# Side-chain changes at a minibinder–flavodoxin interface

The starting design is a 71-residue minibinder that rests its first and fourth helices against a helix and neighbouring loops of flavodoxin from *Parasutterella excrementihominis*.

Target sequence: MNRCRFNLSMLTLSLGSTACIGSANSFSEDGVVLFYSWGGHTRKIAGALSTLYRIPMVEICSVFVFPEDPYETASLSRSQRARNEYSDTFTVPKEFNIAAYKNIWIGAPVWNGRLPTPVRSFLNETPLVGKELYVFSSYQGSGSEGFLEELKSLAPKSVTRKSFFHIESRPLLINELSGWIIRR

Starting design: MPAAFTRELFRELRRIAAATPSIDDAEALRREVERRLSPRHRRAVRRFPFVLFDAVERRLDPELGRRPDPG

This is the structural model for those sequences.
Amino acid sequence: MNRCRFNLSMLTLSLGSTACIGSANSFSEDGVVLFYSWGGHTRKIAGALSTLYRIPMVEICSVFVFPEDPYETASLSRSQRARNEYSDTFTVPKEFNIAAYKNIWIGAPVWNGRLPTPVRSFLNETPLVGKELYVFSSYQGSGSEGFLEELKSLAPKSVTRKSFFHIESRPLLINELSGWIIRR
Amino acid sequence: MPAAFTRELFRELRRIAAATPSIDDAEALRREVERRLSPRHRRAVRRFPFVLFDAVERRLDPELGRRPDPG
Repeated sequence: MNRCRFNLSMLTLSLGSTACIGSANSFSEDGVVLFYSWGGHTRKIAGALSTLYRIPMVEICSVFVFPEDPYETASLSRSQRARNEYSDTFTVPKEFNIAAYKNIWIGAPVWNGRLPTPVRSFLNETPLVGKELYVFSSYQGSGSEGFLEELKSLAPKSVTRKSFFHIESRPLLINELSGWIIRR
Repeated sequence: MPAAFTRELFRELRRIAAATPSIDDAEALRREVERRLSPRHRRAVRRFPFVLFDAVERRLDPELGRRPDPG
């Protein structure tokens, strides 16, 4: 089954609970978690953010399914870049509309020190004009400087507010993620 | 099914590229590998040309692809 889907991750706010000040700080009206995940680590972070911020999550999928072997995937992505072959190489759910969202938690693993090519392909066709970006990544712990540089070059009309790079061999601690959480 | 197909395709690309050791020109190797692929694998590399390009480059330069894992 294709894992590219549009999920509304909704925390049920009890009608018996007073809408507290925390609910007033929600991004639920104009926030989205937009992500690509290859090995599942980025998807776990995306799910946690979607739950904690009470915002939908939207998966970017590659039309070409990259292999599980990290060396093969790294080589293929480098070759895709060398050939500039981005057109029609990604999908998002057809109901996804970037214009509906101002605040975008955008997440991906680090590939070859830069964006995964499915995310590069998405950004090549999807301008993020006027968007506020909150960047997250799960990676092996080295070579991430090119990731943000490439993201900013492909989304020059956006503002990157914060970034969170998690070393995937380490447990994802709720305290670490809670410290990253941004209140509105 | 795309993941199983992708694994099969890469196995075949490596096998065919290794079976042509005398070819050291990139375009000649690409043409020969493409010729020897099954029809369905050939269709796949025509849709995703970078896949065949990668197989050729890796055969001609085995140090390519030793970069850090993709994360």

Binder residues F10, F48, F50 and V51 cover a hydrophobic patch formed by target V63, F64 and L76. Beside them, binder D54 hydrogen-bonds to target serines, while the C-terminal tail reaches target P70 and W111. All structures and binding effects described here come from computation rather than experiment.

## Round 1

The binder changes from F to R at position 53, in the fourth helix, where the ring lies against target S79 and R83. The variant ranks worse. The arginine bonds to the backbone of target S79 and pairs with E85, but repulsion from nearby target R83 may outweigh those gains.

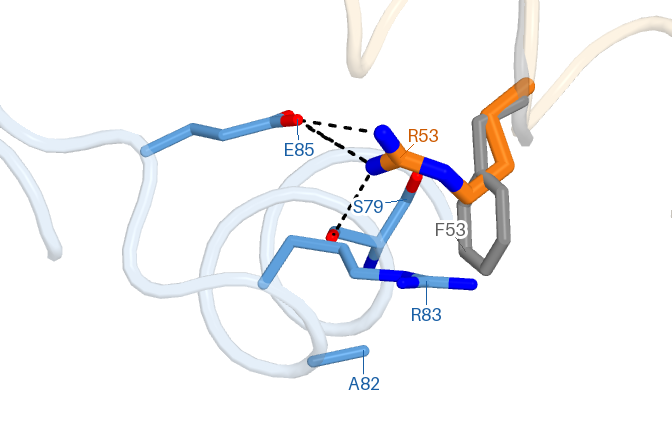
F to R at position 53, with the old side chain gray, the new one orange and target S79, R83 and E85 blue. In every panel, a dashed line is a polar contact in that particular model; a bond that most other predictions lack is treated as absent in the text.

## Round 2

Two loop changes come together: F to H at position 48, which touches target V63 and F64, and P to E at position 70, which touches target P70 and W111. The result is a far poorer predicted binder, with no reliable placement. Both changes put polar groups at nonpolar contacts, so either could be responsible.

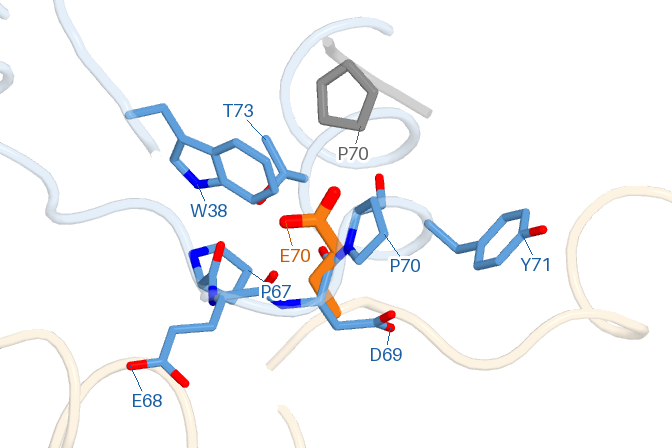
P to E at position 70, overlaid on the earlier pose near target W38, P70 and Y71.

## Round 3

F to Q at position 50 replaces a fourth-helix ring nestled among target F64, L76, S79, Q80 and E85. This design ranks far worse and cannot be placed with confidence. Glutamine probably lacks the broad nonpolar face needed to fill the site.

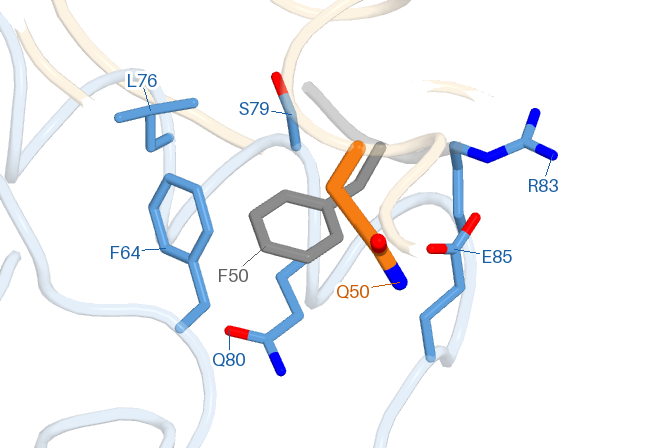
F to Q at position 50, laid onto the earlier pose among target F64, L76 and Q80.

## Round 4

One turn along the helix, D to Q at position 54 alters a residue that hydrogen-bonds to target S75 and S79 and touches L76. The variant ranks far worse. Its pose is uncertain, but a longer, neutral side chain may fit the serines less well than a short carboxylate.

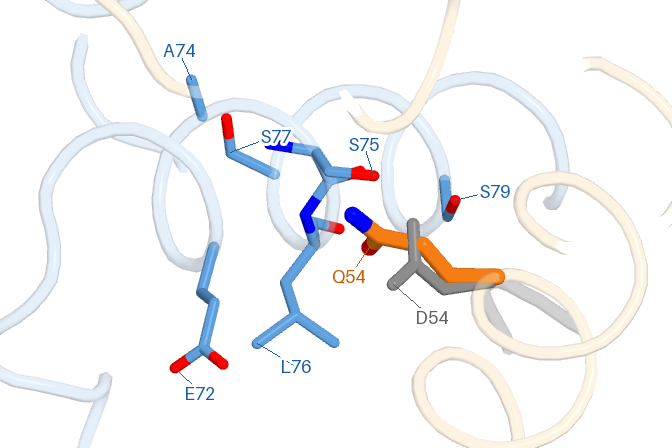
D to Q at position 54, superimposed on the earlier pose beside target S75, L76 and S79.

## Round 5

F to I at position 48 exchanges the loop ring on target V63 and F64 for a branched side chain. A much poorer predicted binder results, without a dependable pose. Hydrophobicity alone seems insufficient here; the size or flatness of phenylalanine may matter.

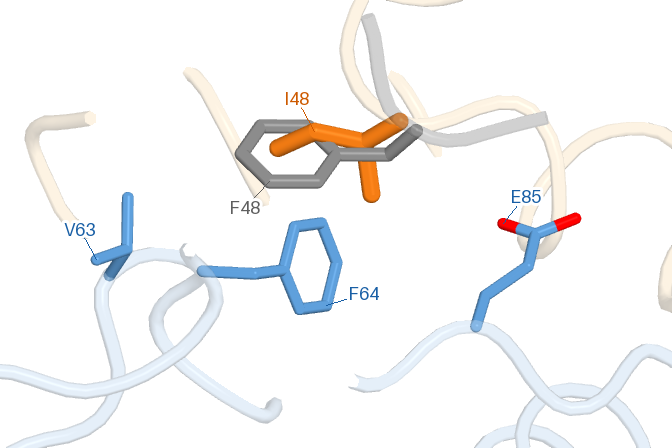
F to I at position 48, overlaid on the earlier pose by target V63 and F64.

## Round 6

At the start of the fourth helix, P to S at position 49 replaces a contact with target E85. The design ranks far worse. Serine hydrogen-bonds to target R83 and E85, but the binder shifts, suggesting that proline's rigidity helps position the flanking phenylalanines.

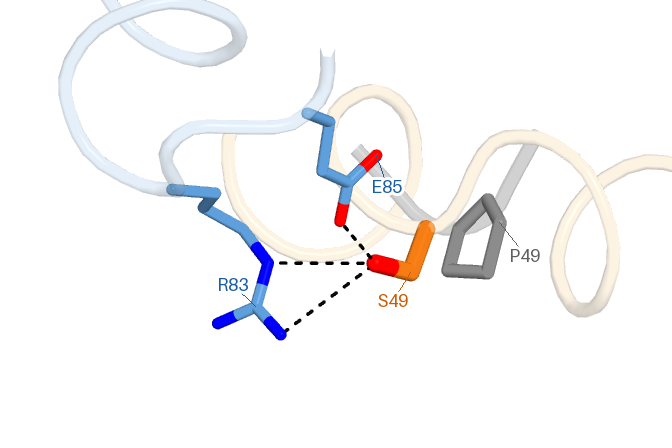
P to S at position 49, with target R83 and E85.

## Round 7

F to L at position 53 alters the contact with target S79 and R83, while G to K at position 71 enlarges a terminus that grazes target V110, W111, Y139 and Q140. Together they rank far worse. No trustworthy pose emerges, so lost aromatic packing cannot be distinguished from possible crowding at the tail.

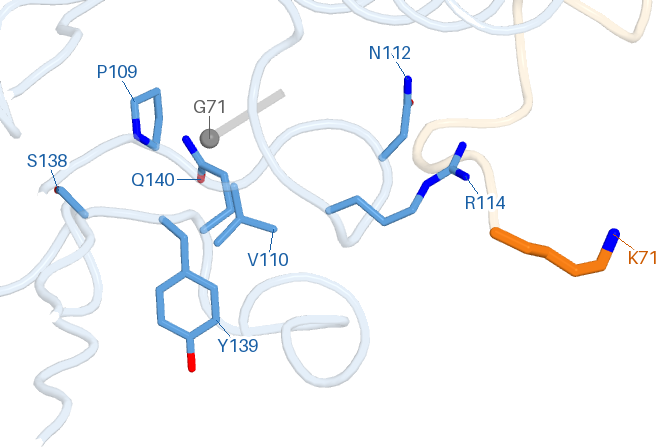
G to K at position 71, laid onto the earlier pose near target V110, Y139 and Q140.

## Round 8

R to E at position 67 reverses a fifth-helix charge near target R78, and P to F at position 68 replaces a loop residue that only brushes target A74. The pair ranks better and becomes the best design so far.

Binder E67 finds no stable partner, whereas F68 lies against target A74, S75 and R78. Neighbouring binder D69 gains hydrogen bonds to target N112 and S142. The ring may anchor the tail, although this round alone cannot separate the two changes.

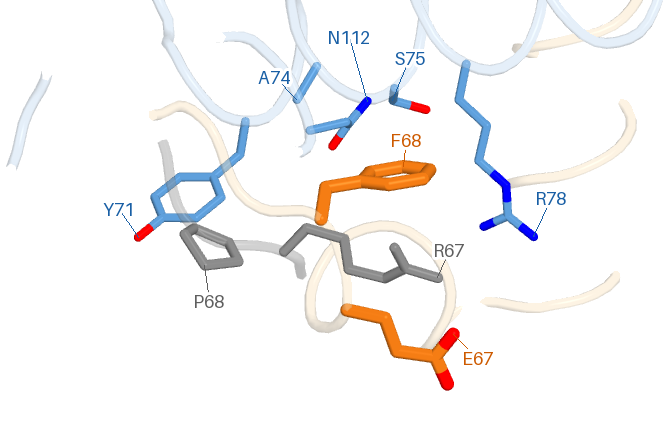
R to E at position 67 and P to F at position 68 near target A74, S75 and R78, with the old binder laid onto the new pose.

## Round 9

E to R at position 67 restores the original residue where glutamate has no lasting target contact. This is a better predicted binder, and it is carried forward. Arginine has no lasting contact either, and binder F10 trades target F64 and P67 for E72; neither observation clearly explains the gain. Only F68 now differs from the start, which isolates its benefit.

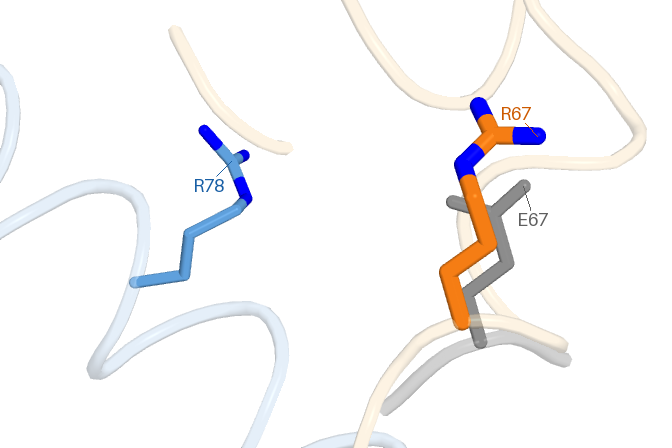
E to R at position 67, with target R78.

## Round 10

F to W at position 68 enlarges the ring lying on target A74, S75 and R78. The ranking is essentially unchanged, and phenylalanine stays. Tryptophan keeps those contacts and also reaches target N112, suggesting that the smaller ring already supplies most of the useful packing.

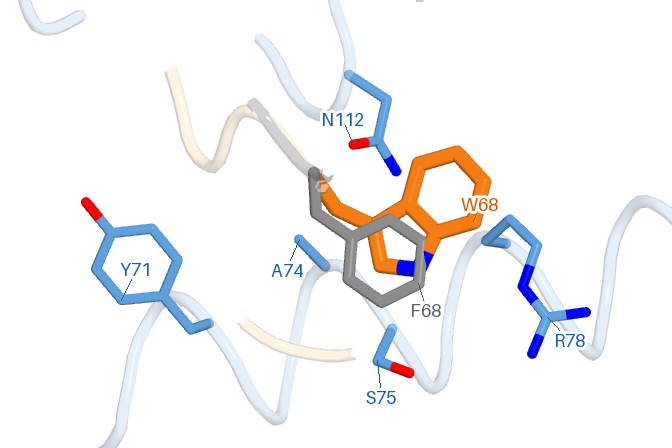
F to W at position 68, with target A74, S75, R78 and N112.

## Round 11

In the best design so far, binder E57 on the fourth helix forms a salt bridge with target R78. The change is E to L at position 57, and it ranks far worse. Leucine makes no persistent contact, the pose shifts, and hydrogen bonds to target D88 and S79 disappear. The charge pair plausibly holds the helix in register.

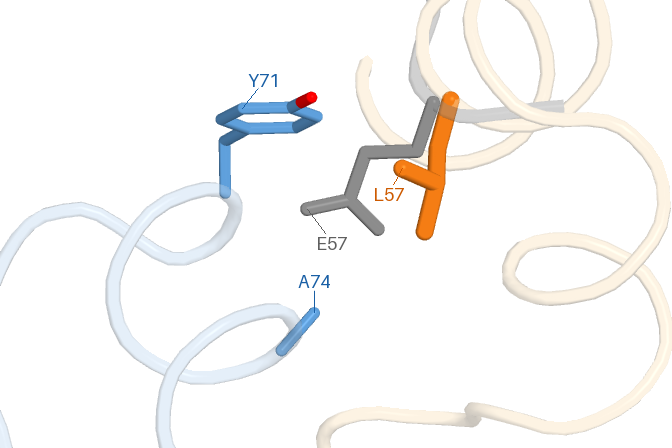
E to L at position 57 near target Y71 and A74, with the old binder overlaid on the new pose.

## Round 12

F to H at position 50 puts a different ring at the site bounded by target F64, L76, S79, Q80 and E85. The variant is a far poorer predicted binder and lacks a credible pose. Like glutamine, histidine is probably too polar and too small to substitute.

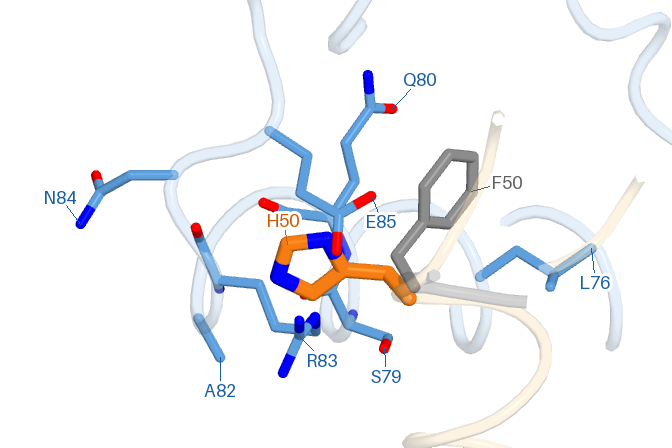
F to H at position 50, superimposed on the earlier pose among target L76, S79 and Q80.

## Round 13

E to M at position 57 replaces the partner of target R78 with a flexible, uncharged side chain. It ranks far worse, and its placement is unresolved. Taken with leucine, methionine suggests that this position depends on negative charge more than on reach.

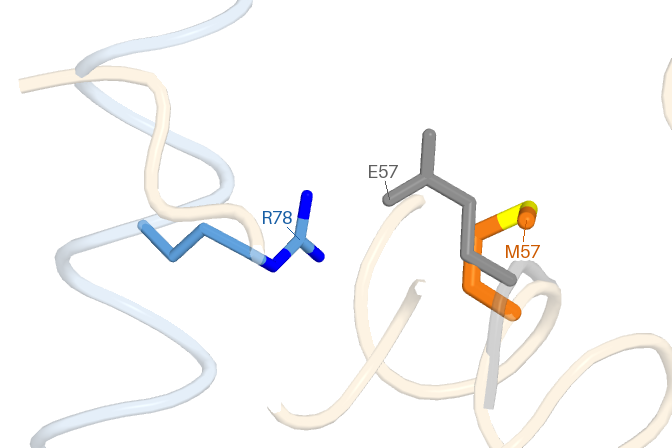
E to M at position 57, laid onto the earlier pose beside target R78.

## Round 14

T to I at position 6 alters a first-helix residue that touches target F64 and bonds to the V65 backbone. With it comes D to N at position 69, a tail residue bonded to target N112 and S142. The combination ranks far worse.

The target F64 and N112 contacts survive, but the bonds to V65 and S142 go, as does the salt bridge from binder D54 to target R78. These losses may explain the decline, though neither change is tested alone.

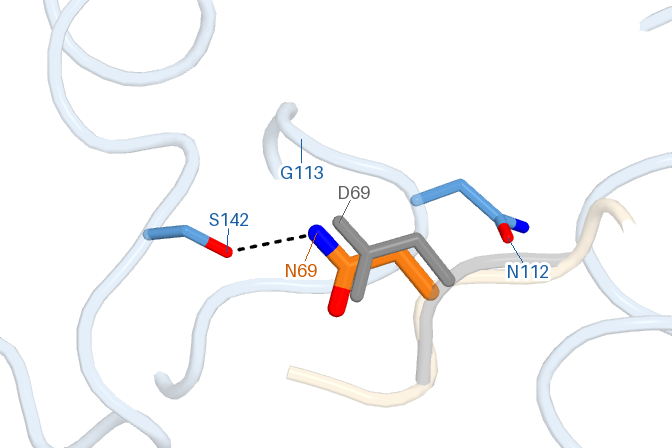
D to N at position 69, with target N112, G113 and S142.

## Round 15

P to N at position 49 replaces the proline resting on target E85. This gives a much poorer predicted binder. Asparagine only skims target S79, and hydrogen bonds to target D88 and S142 are lost elsewhere. As with serine, a looser start to the helix may unsettle distant contacts.

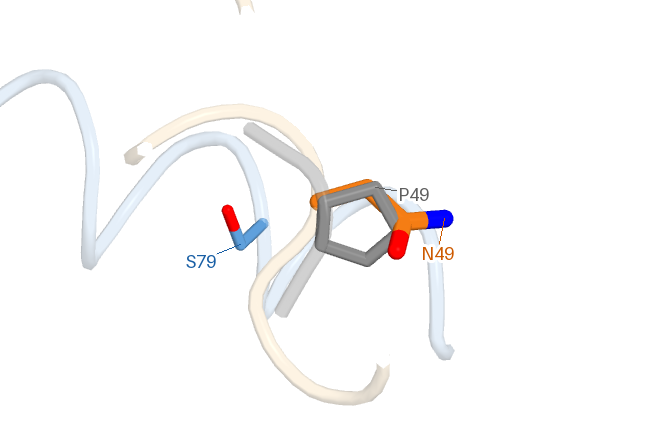
P to N at position 49 near target S79, with the old binder laid onto the new pose.

## Round 16

D to L at position 54 replaces a carboxylate that now bonds to target S75 and pairs with R78. The design ranks far worse. Leucine still touches target S75 and L76 but can make neither polar interaction, and binder E57 also loses its bridge to target R78. A new bridge from binder R58 to target E72 apparently cannot compensate.

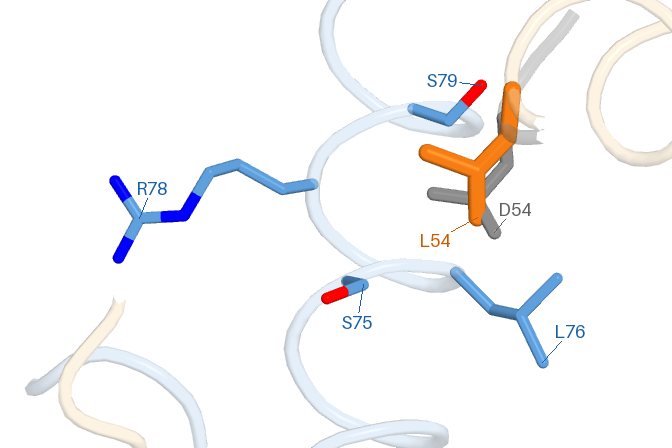
D to L at position 54, with target S75, L76, R78 and S79.

## Round 17

The tail takes P to R at position 70, which touches target P70 and Y71, and G to W at position 71, whose backbone bonds to target Q140 and S142. The outcome is a poorer predicted binder.

Arginine scarcely reaches target Q140, while tryptophan settles against target W38, P70, T73, A74 and W111. This added packing may not repay the lost backbone bonds and proline contacts, but the two changes cannot be weighed separately.

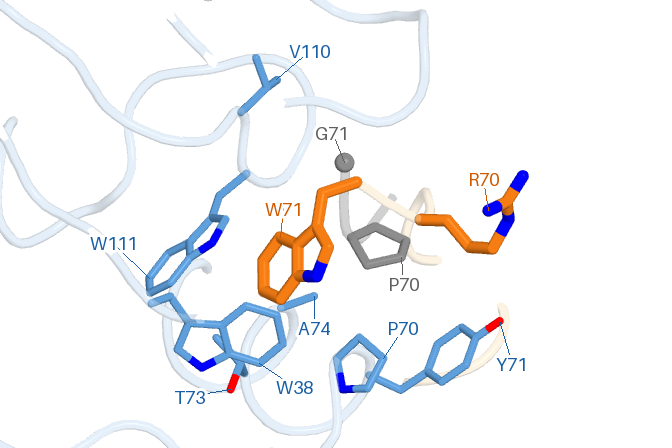
P to R at position 70 and G to W at position 71, with target W38, P70, Y71 and W111.

## Round 18

D to N at position 54 neutralizes a partner of target S75 and R78, and F to Q at position 68 replaces the ring on target A74, S75 and R78. The variant ranks far worse. It adopts a different pose, with binder N54 bonding to target N112, G113 and S142, and binder Q68 just reaching target E145. Altering two contacts with the same target helix probably undermines the earlier arrangement.

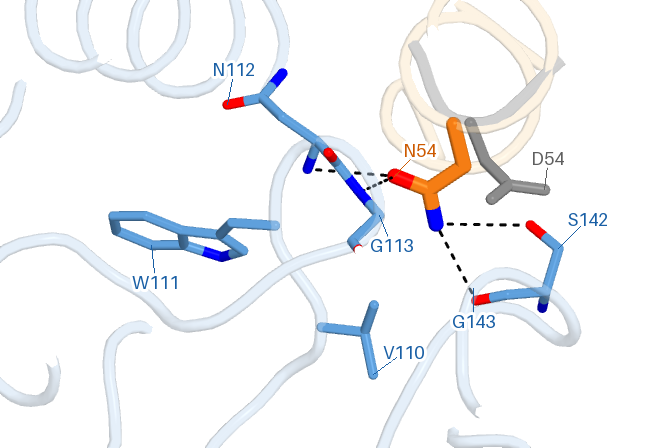
D to N at position 54 near target N112, G113 and S142, with the old binder overlaid on the new pose.

## What the target asks of a binder

The best design overall comes from round 9. Its only net change is P to F at position 68, yet it ranks far better than the start and has a confidently predicted interface.

Final design: MPAAFTRELFRELRRIAAATPSIDDAEALRREVERRLSPRHRRAVRRFPFVLFDAVERRLDPELGRRFDPG

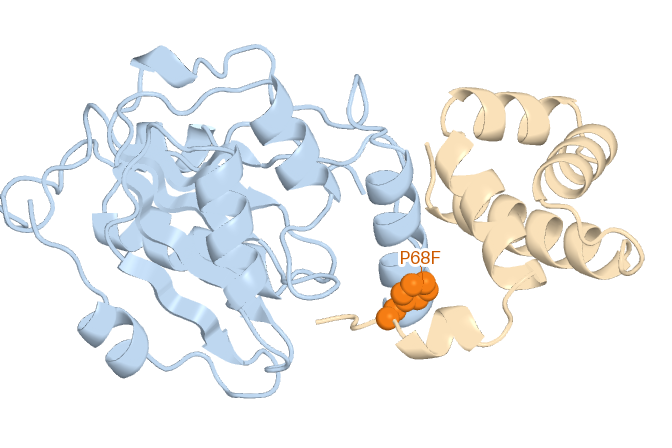
The final complex, with the target pale blue, the binder pale orange and the changed side chain, F68, as orange spheres.

The predictions favor phenylalanines at binder positions 48 and 50 over target V63, F64 and L76, with a rigid proline between them and another phenylalanine at 53 against target R83. Binder T6, F10 and V51 also cover this region, though none is varied alone. Along the target helix, the preference is for acidic side chains: aspartate at 54 for target S75 and R78, and glutamate at 57 for target R78.

In the tail, the models favor an aromatic residue at 68, either F or W, against target A74, S75 and R78. Keeping binder D69, P70 and G71 also appears preferable, although that evidence comes only from paired changes. The predictions argue against smaller or polar replacements for the central rings, against neutralizing the acids, and against giving up P49, even for extra hydrogen bonds.